# Replacements in a nanobody against a PqqD family protein

The target is a PqqD family protein from the Bacillus subtilis group, possibly a single domain of it: MKVKVHKDVIVYEEDGEIILVNMIKNKFYTLDNFSSYIWTKFSEFNDIAKLIDFISGEYKVDKITVKKDIRDFIYDLARVGIVKVYE

The starting binder is a nanobody: QVQLQESGGGSVQAGGSLTLSCAASGYTDSILLTGWFRQAPGKENEGVAAISSSGGFTTYADSVKGRFTISRDNAKDTVYLRMNSLKPEDTAIYYCASAVRNYGTRIAEAYWGQGTQVTVSS

Backbone model:
């Protein structure tokens, strides 16, 4: 799975919270603190499987649960038009 | 919960000026960023300007740079859009929206005002 951020999205961060702004498409969203953390990890990992392994190890949560949560978050971002998903 | 109310819209000749106000009420301490958006008849909504609650971040659409200024008065919980050198293509309904702290819904949408009409005649 590959995730690509829409080119017109501006990312603003304050106090660990990410605000996603698309000034052209009228999209204006706030991520909660944990989702904001996961967002910052997208650029560090080019393979979602490696991100899943990292989060599972860091938070001591089984990989199946982490995979579901990360995939659900990515699809939520795609549904609101912030990212494109390439399987 | 946050409520937003726009005011200051109206009709003006090309080259004129207007100042829009976005007054916030409710849990205004939760506001992180407030922006202005506009929708002209038959066109998609577009962002115009935004300002952070701290004042450390501002941004403008290219079409309004140098003509519009966004500012805030935190004592009144109000964000302003000063619009100078207005053109007929600035005619639109102007909306303010505020991004607020997110308390566990993963992705939260902004709160929106009801809109105020700006009409610029040639």
């Amino acid at each position: 799975m590959k995730v690509k951020v829409h080119k017109d999205v501006i990312v603003y961060e304050e106090d660990g919270e990410i605000i996603l702004v698309n000034m052209i498409k009228n999209k204006f969203y706030t991520l909660d603190n944990f989702s904001s953390y996961i967002w910052t990890k997208f650029s560090e990992f080019n393979d979602i499987a490696k991100l899943i392994d990292f989060i599972s190890g860091e938070y001591k949560v089984d990989k199946i649960t982490v995979k579901k949560d990360i995939r659900d978050f990515i699809y939520d971002l795609a549904r609101v038009g912030i990212v494109k998903v390439y399987e | 919960q946050v409520q937003l109310q726009e005011s200051g819209g109206g009709s003006v000749q090309a080259g004129g000026s207007l100042t829009l106000s976005c007054a916030a009420s409710g849990y205004t301490d939760s506001i992180l960023l407030t922006g202005w958006f506009r929708q002209a008849p038959g066109k998609e909504n577009e962002g115009v300007a935004a300002i952070s609650s701290s004042g450390g971040f501002t941004t403008y659409a290219d079409s309004v740079k140098g003509r519009f200024t966004i500012s805030r008065d935190n004592a009144k919980d109000t964000v302003y859009l000063r619009m100078n050198s207005l053109k007929p293509e600035d005619t639109a309904i102007y909306y303010c929206a505020s991004a607020v702290r997110n308390y566990g819904t993963r992705i939260a949408e902004a709160y929106w005002g009801q809109g105020t009409q700006v009409t610029v005649s040639s």

The site spans the target's strands, including Tyr12, Glu17, Ile19 and Phe28 to Leu31, and a helical surface carrying Phe73, Asp76 and Leu77. All three binder CDR loops and some framework residues touch it. Numbering is sequential along each chain, not by an antibody scheme. Every structure and outcome here is a computed prediction, not a laboratory measurement.

## p.Leu33Tyr + p.Ala99Phe + p.Asn102Ala

In the starting binder, the current lead, CDR1 Leu33 and CDR3 Ala99 rest on target Ile19 and Phe28, and Leu33 also meets Tyr12. CDR3 Asn102 hydrogen-bonds to the target's Thr30 backbone. The predicted call on these replacements: worse. No reliable pose emerges. Two added rings may crowd one patch, but the loss of Asn102 could also matter.

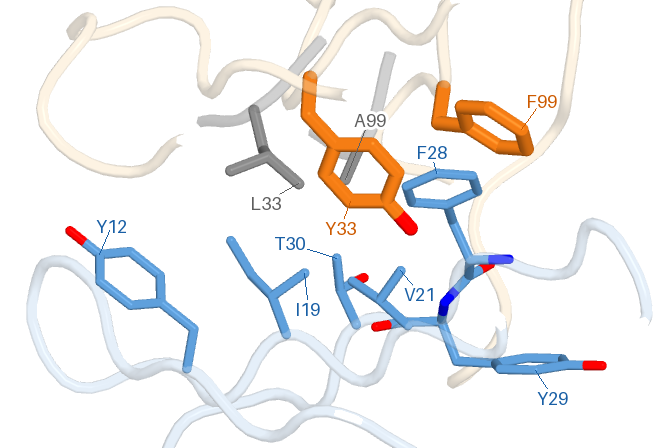
p.Leu33Tyr and p.Ala99Phe near target Ile19 and Phe28, with old side chains gray, new ones orange and target residues blue. Here and below, any dashes link polar atoms that lie close in one sampled model; the description keeps to bonds found in a majority of the models.

## p.Ser54Lys + p.Ala97Ile

Binder Ser54, in CDR2, grazes target Tyr12 and Glu14, while CDR3 Ala97 lies against target Phe28. This variant is predicted to bind better and becomes the current lead. Lys54 lies along target Glu14 and forms a salt bridge with Asp15, and Ile97 keeps the Phe28 contact. Charge pairing and a fuller hydrophobic contact are both plausible contributors.

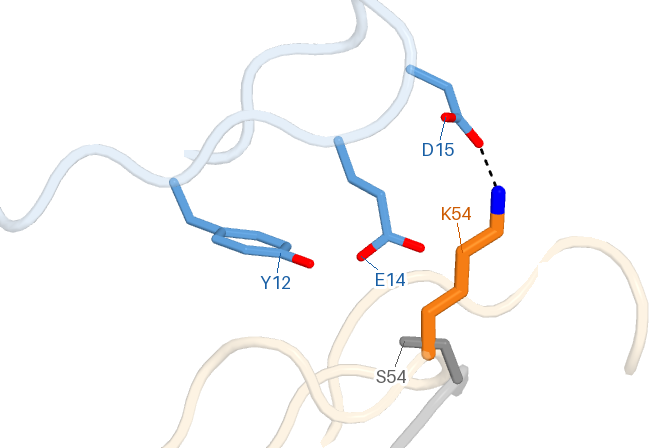
p.Ser54Lys beside target Tyr12, Glu14 and Asp15.

## p.Leu32Thr + p.Thr105Ser + p.Ala108Tyr

Binder Leu32, in CDR1, contacts target Glu17 and Ile19. In CDR3, Thr105 brushes target Asp32, and Ala108 pairs backbones with target Thr30. Carrying these replacements, the modelled complex appears less stable than the current lead. Thr32 hydrogen-bonds to target Thr30 and Tyr108 lies against Thr30 and Asp32, but binder Val100 and Asn102 lose their bonds to Thr30. The new contacts may simply displace old ones.

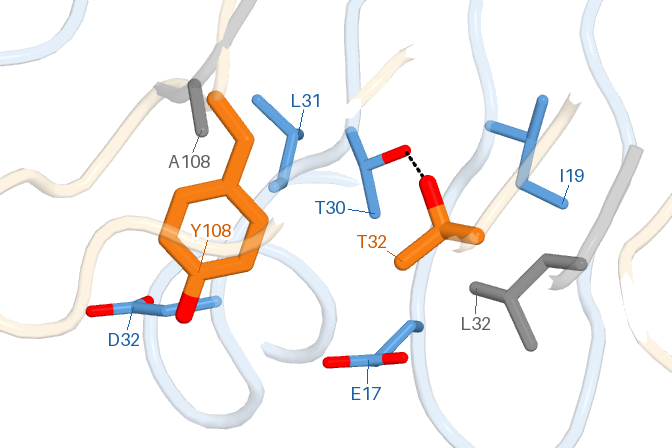
p.Ala108Tyr and p.Leu32Thr among target Glu17, Ile19, Thr30 and Asp32.

## p.Leu32Thr + p.Ala110Thr

Binder Leu32 again starts against target Glu17 and Ile19, and CDR3 Ala110 touches target Phe28 and pairs with its backbone. The replacements render the binder less sticky in the prediction. Thr32 bonds to target Thr30, but Thr110 loses the backbone pairing and binder Asn102 leaves Thr30, suggesting a loosened CDR3.

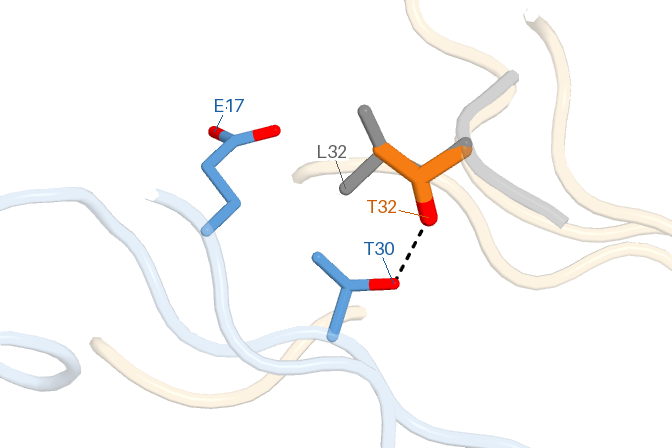
p.Leu32Thr near target Glu17 and Thr30, with the old binder laid onto the new pose.

## p.Leu32Thr + p.Ala108Tyr + p.Ala110Thr

Binder Leu32 touches target Glu17 and Ile19, while Ala108 and Ala110 pair with the target's Thr30 and Phe28 backbones. Together, the replacements are predicted to strengthen the interaction greatly, and all three enter the current lead.

Tyr108 keeps its backbone pairing, spreads across target Glu17, Thr30, Leu31 and Asp32, and now hydrogen-bonds to Glu17. Thr32 bonds to target Thr30, and Thr110 shifts onto target Tyr29. Each replacement has already appeared in a losing variant, so the gain seems to depend on their context, perhaps through a reseating of CDR3.

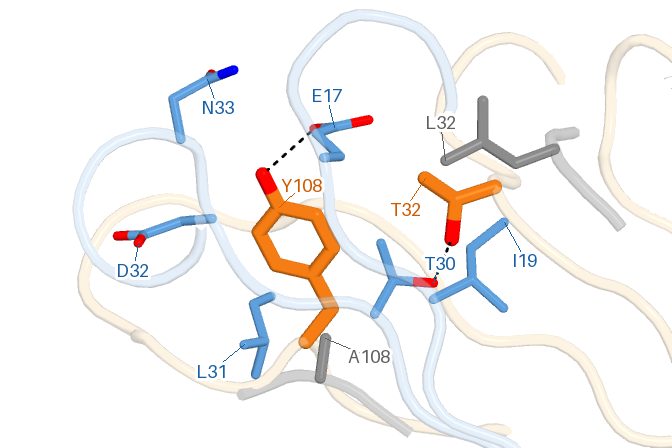
p.Ala108Tyr and p.Leu32Thr around target Glu17, Thr30, Leu31 and Asp32.

## p.Thr105Ser

Binder Thr105 only skims target Asp32. The computed call: far worse. Ser105 skims it too, so contacts do not explain the drop. Threonine's branched side chain may help shape the loop, and this replacement may also have burdened the earlier variant that carried it.

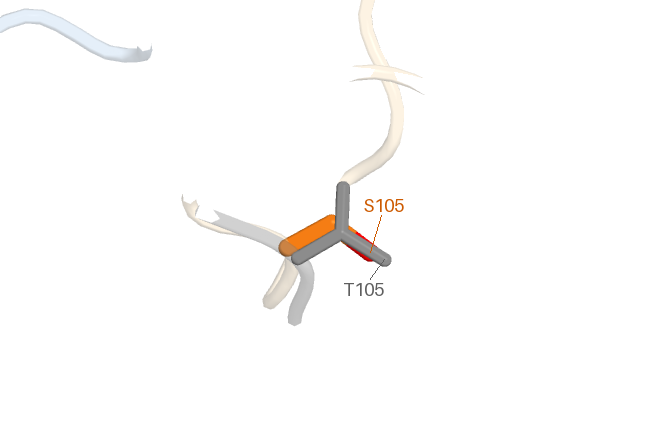
p.Thr105Ser, with no target residue close enough to draw.

## p.Asp29Ser

Binder Asp29, in CDR1, has no persistent contact with the target. The variant is expected to bind much more weakly. Ser29 makes no steady contact either, while binder Ala99 leaves target Tyr29. An indirect effect on loop shape is possible, but the cause is unclear.

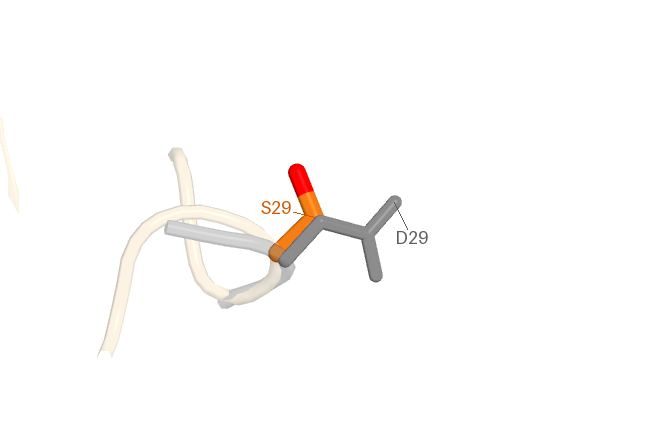
p.Asp29Ser, with no target residue within drawing range.

## p.Gly104Arg

Binder Gly104, in CDR3, also lacks a steady target contact. With arginine here, the predicted complex appears less stable than the current lead. Arg104 finds no lasting partner, and binder Ala99 again loses target Tyr29. The loop may need glycine's backbone freedom.

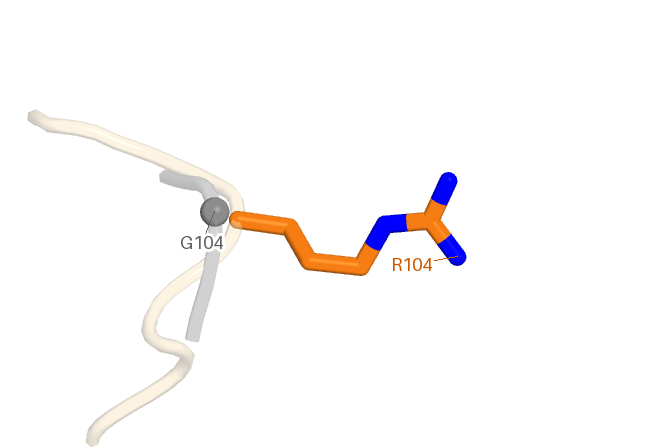
p.Gly104Arg, with no nearby target residue to show.

## p.Thr32Met

Binder Thr32 sits against target Thr30 and hydrogen-bonds to it. Methionine makes the modelled binder far less sticky, leaving no dependable pose. It is longer and has no hydroxyl. Leucine was tolerated in earlier leads, so the preference for a small polar residue probably belongs to the present arrangement.

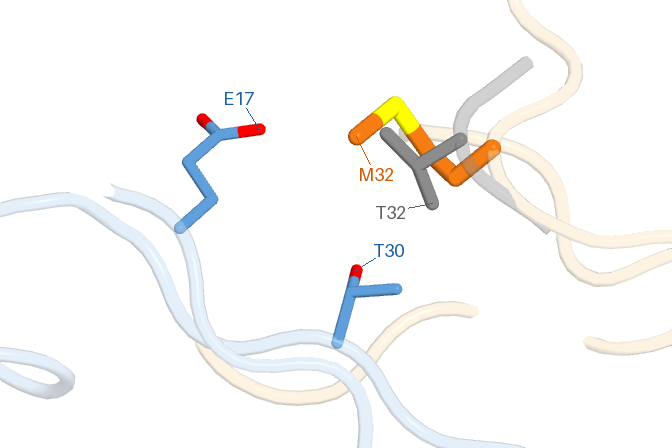
p.Thr32Met near target Glu17 and Thr30.

## p.Gly56Asp + p.Tyr108Phe

The backbone of binder Gly56, in CDR2, bonds to target Tyr12 and Glu14. Binder Tyr108 covers target Thr30 to Asp32 and bonds to Glu17. These replacements are predicted to weaken the interaction sharply. Phe108 still covers that stretch but loses Glu17. Asp56 loses the backbone bonds, and binder Ser52 lets go of target Glu14. Both the missing hydroxyl and a new acid near an acidic surface could contribute.

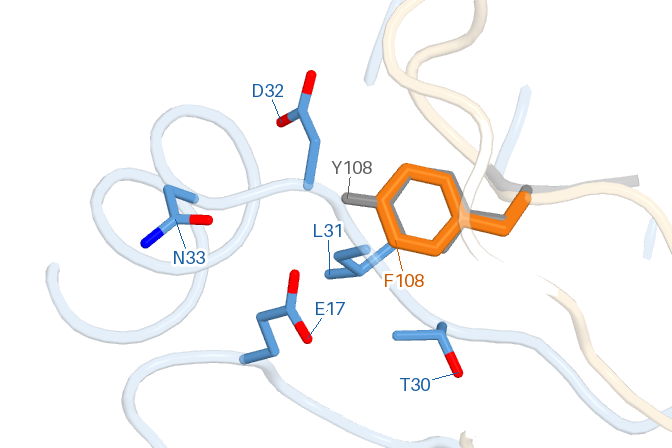
p.Tyr108Phe beside target Glu17, Thr30, Leu31 and Asp32.

## p.Leu33Ile + p.Lys54Tyr + p.Ile107Leu

Binder Leu33 contacts target Ile19, Val21 and Phe28, and Lys54 pairs with target Asp15. CDR3 Ile107 nestles among target Tyr29, Leu31, Asp76, Leu77 and Val80. The modelled call: far worse. Ile33 retains only Ile19, Leu107 loses Asp76 and Val80, and Tyr54 trades the salt bridge for a hydrogen bond. Side-chain shape appears to matter even between isomers, though no replacement is isolated.

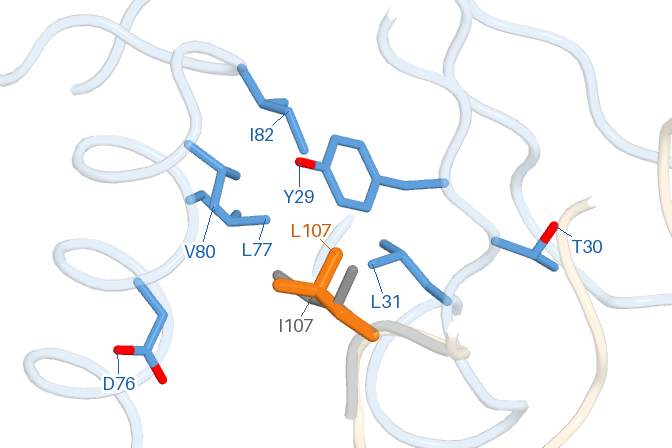
p.Ile107Leu among target Tyr29, Leu31, Asp76, Leu77 and Val80.

## p.Arg101His

Binder Arg101, in CDR3, lies along target Glu17 and forms a salt bridge with it. The variant is predicted to bind far more poorly, and its pose is uncertain. Histidine is shorter and mostly uncharged at neutral pH, so it probably cannot sustain that pairing.

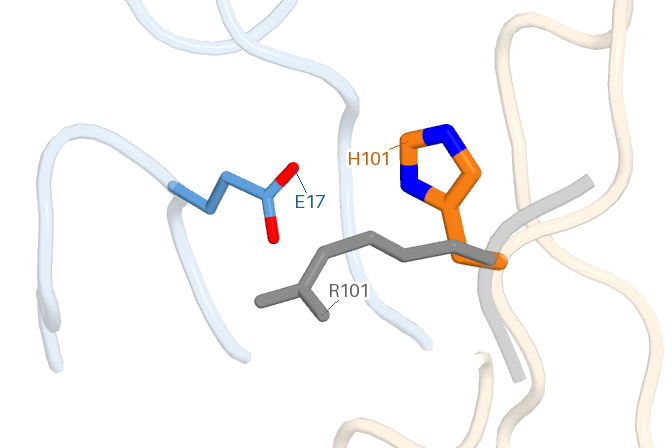
p.Arg101His next to target Glu17.

## p.Glu109Pro

Binder Glu109, in CDR3, touched target Tyr29 at the start but has no steady contact in the current lead. Carrying proline, the computed complex appears far more stable, and this variant becomes the current lead. Pro109 has no steady contact either. However, binder Arg106 gives up a bond to the target's Asp69 backbone and regains a salt bridge with Asp76. Proline may stiffen the loop in a useful shape, and removing negative charge may suit this acidic site.

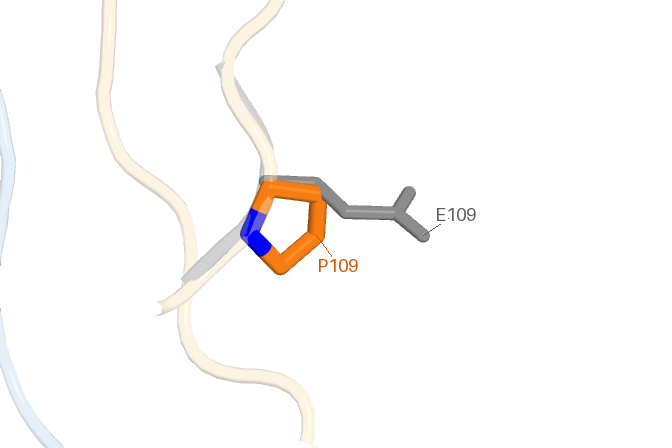
p.Glu109Pro, with no target residue near enough to appear.

## p.Ala99Asp + p.Thr105Arg + p.Tyr108Trp

Binder Ala99 rests on target Tyr29, Thr105 grazes target Asp32, and Tyr108 bonds to target Glu17. The replacements leave the binder much less sticky in the prediction. Asp99 adds hydrogen bonds to target Tyr29 and Thr30, but Arg105 still only grazes Asp32. Trp108 keeps the packing without the Glu17 bond, and binder Arg106 loses its bridge to target Asp76. The new bonds may not repay these losses or the cost of burying an acid.

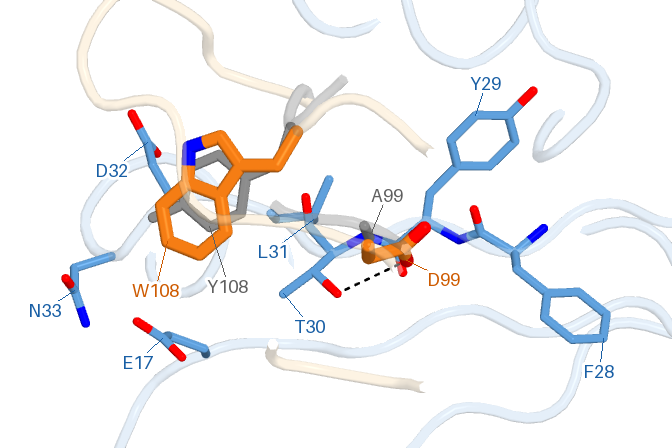
p.Tyr108Trp and p.Ala99Asp near target Glu17, Tyr29, Thr30 and Asp32.

## p.Ala50Met + p.Thr59Ile + p.Arg106Asn

In CDR2, binder Ala50 touches target Phe28, and Thr59 touches target Ile10 and Met23. Binder Arg106 forms salt bridges with target Asp69 and Asp76, lies on Phe73 and pairs backbones with Asp32. The set is predicted to weaken the interaction markedly. Asn106 bonds to target Ser35 but loses the salt bridges, a likely cost. Ile59 keeps the same partners. Met50 reaches target Val21 as binder Leu33 loses it, which suggests crowding.

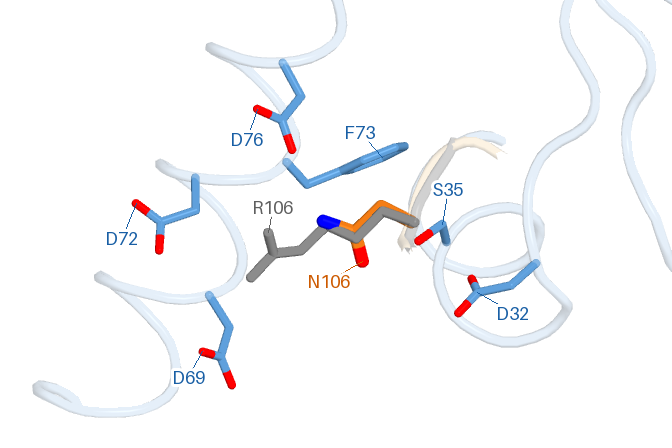
p.Arg106Asn near target Ser35, Asp69, Phe73 and Asp76.

## p.Arg106His + p.Tyr108Ala

Binder Arg106 bridges target Asp69 and Asp76, while Tyr108 spans target Glu17 and Thr30 to Asp32. The predicted call: far worse. His106 keeps target Phe73 and bonds to Ser35, but loses the salt bridges and the Asp32 backbone pairing. Ala108 hardly reaches the target. CDR3 has probably lost anchors on both the helical and strand surfaces.

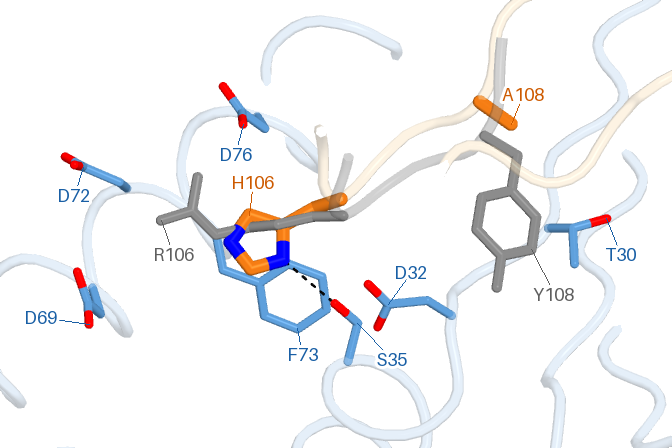
p.Arg106His and p.Tyr108Ala near target Thr30, Asp32, Asp69 and Asp76.

## The resulting design

The best design carries p.Leu32Thr + p.Ser54Lys + p.Ala97Ile + p.Ala108Tyr + p.Glu109Pro + p.Ala110Thr. It is predicted to bind far better than the start, with a confidently modelled interface.

Its sequence: QVQLQESGGGSVQAGGSLTLSCAASGYTDSITLTGWFRQAPGKENEGVAAISSKGGFTTYADSVKGRFTISRDNAKDTVYLRMNSLKPEDTAIYYCISAVRNYGTRIYPTYWGQGTQVTVSS

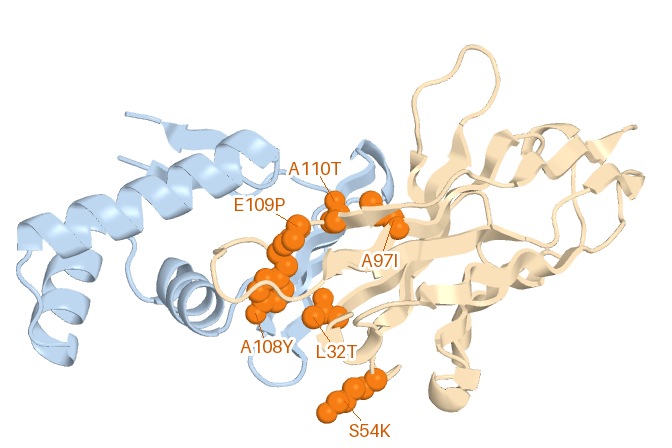
The whole final complex, target pale blue and binder pale orange, with side chains that differ from the start as orange spheres.

## What the predictions favor

The predictions favor long, positive side chains facing the target's acids: binder Arg101 at Glu17, Lys54 at Asp15, and Arg106 at Asp69 and Asp76. They favor closely fitted hydrophobic residues elsewhere, with binder Leu33, Phe57 and Ile97 on the strand face around target Ile19, Val21 and Phe28, and binder Ile107 between target Tyr29 and Leu77.

Binder Tyr108 offers both a ring for the target's Thr30 to Asp32 stretch and a hydroxyl for Glu17, and is favored in company with binder Thr32 and Thr110. Binder Pro109, Thr105, Gly104 and Asp29 are preferred despite little direct contact, possibly for loop shape.

The predictions argue against shortening the binder's arginines, lengthening Thr32, or changing those loop residues merely because they look idle. Added bulk at binder positions 33, 50 and 99 and acids at 56 and 99 also look unpromising, although each was tested only alongside other replacements.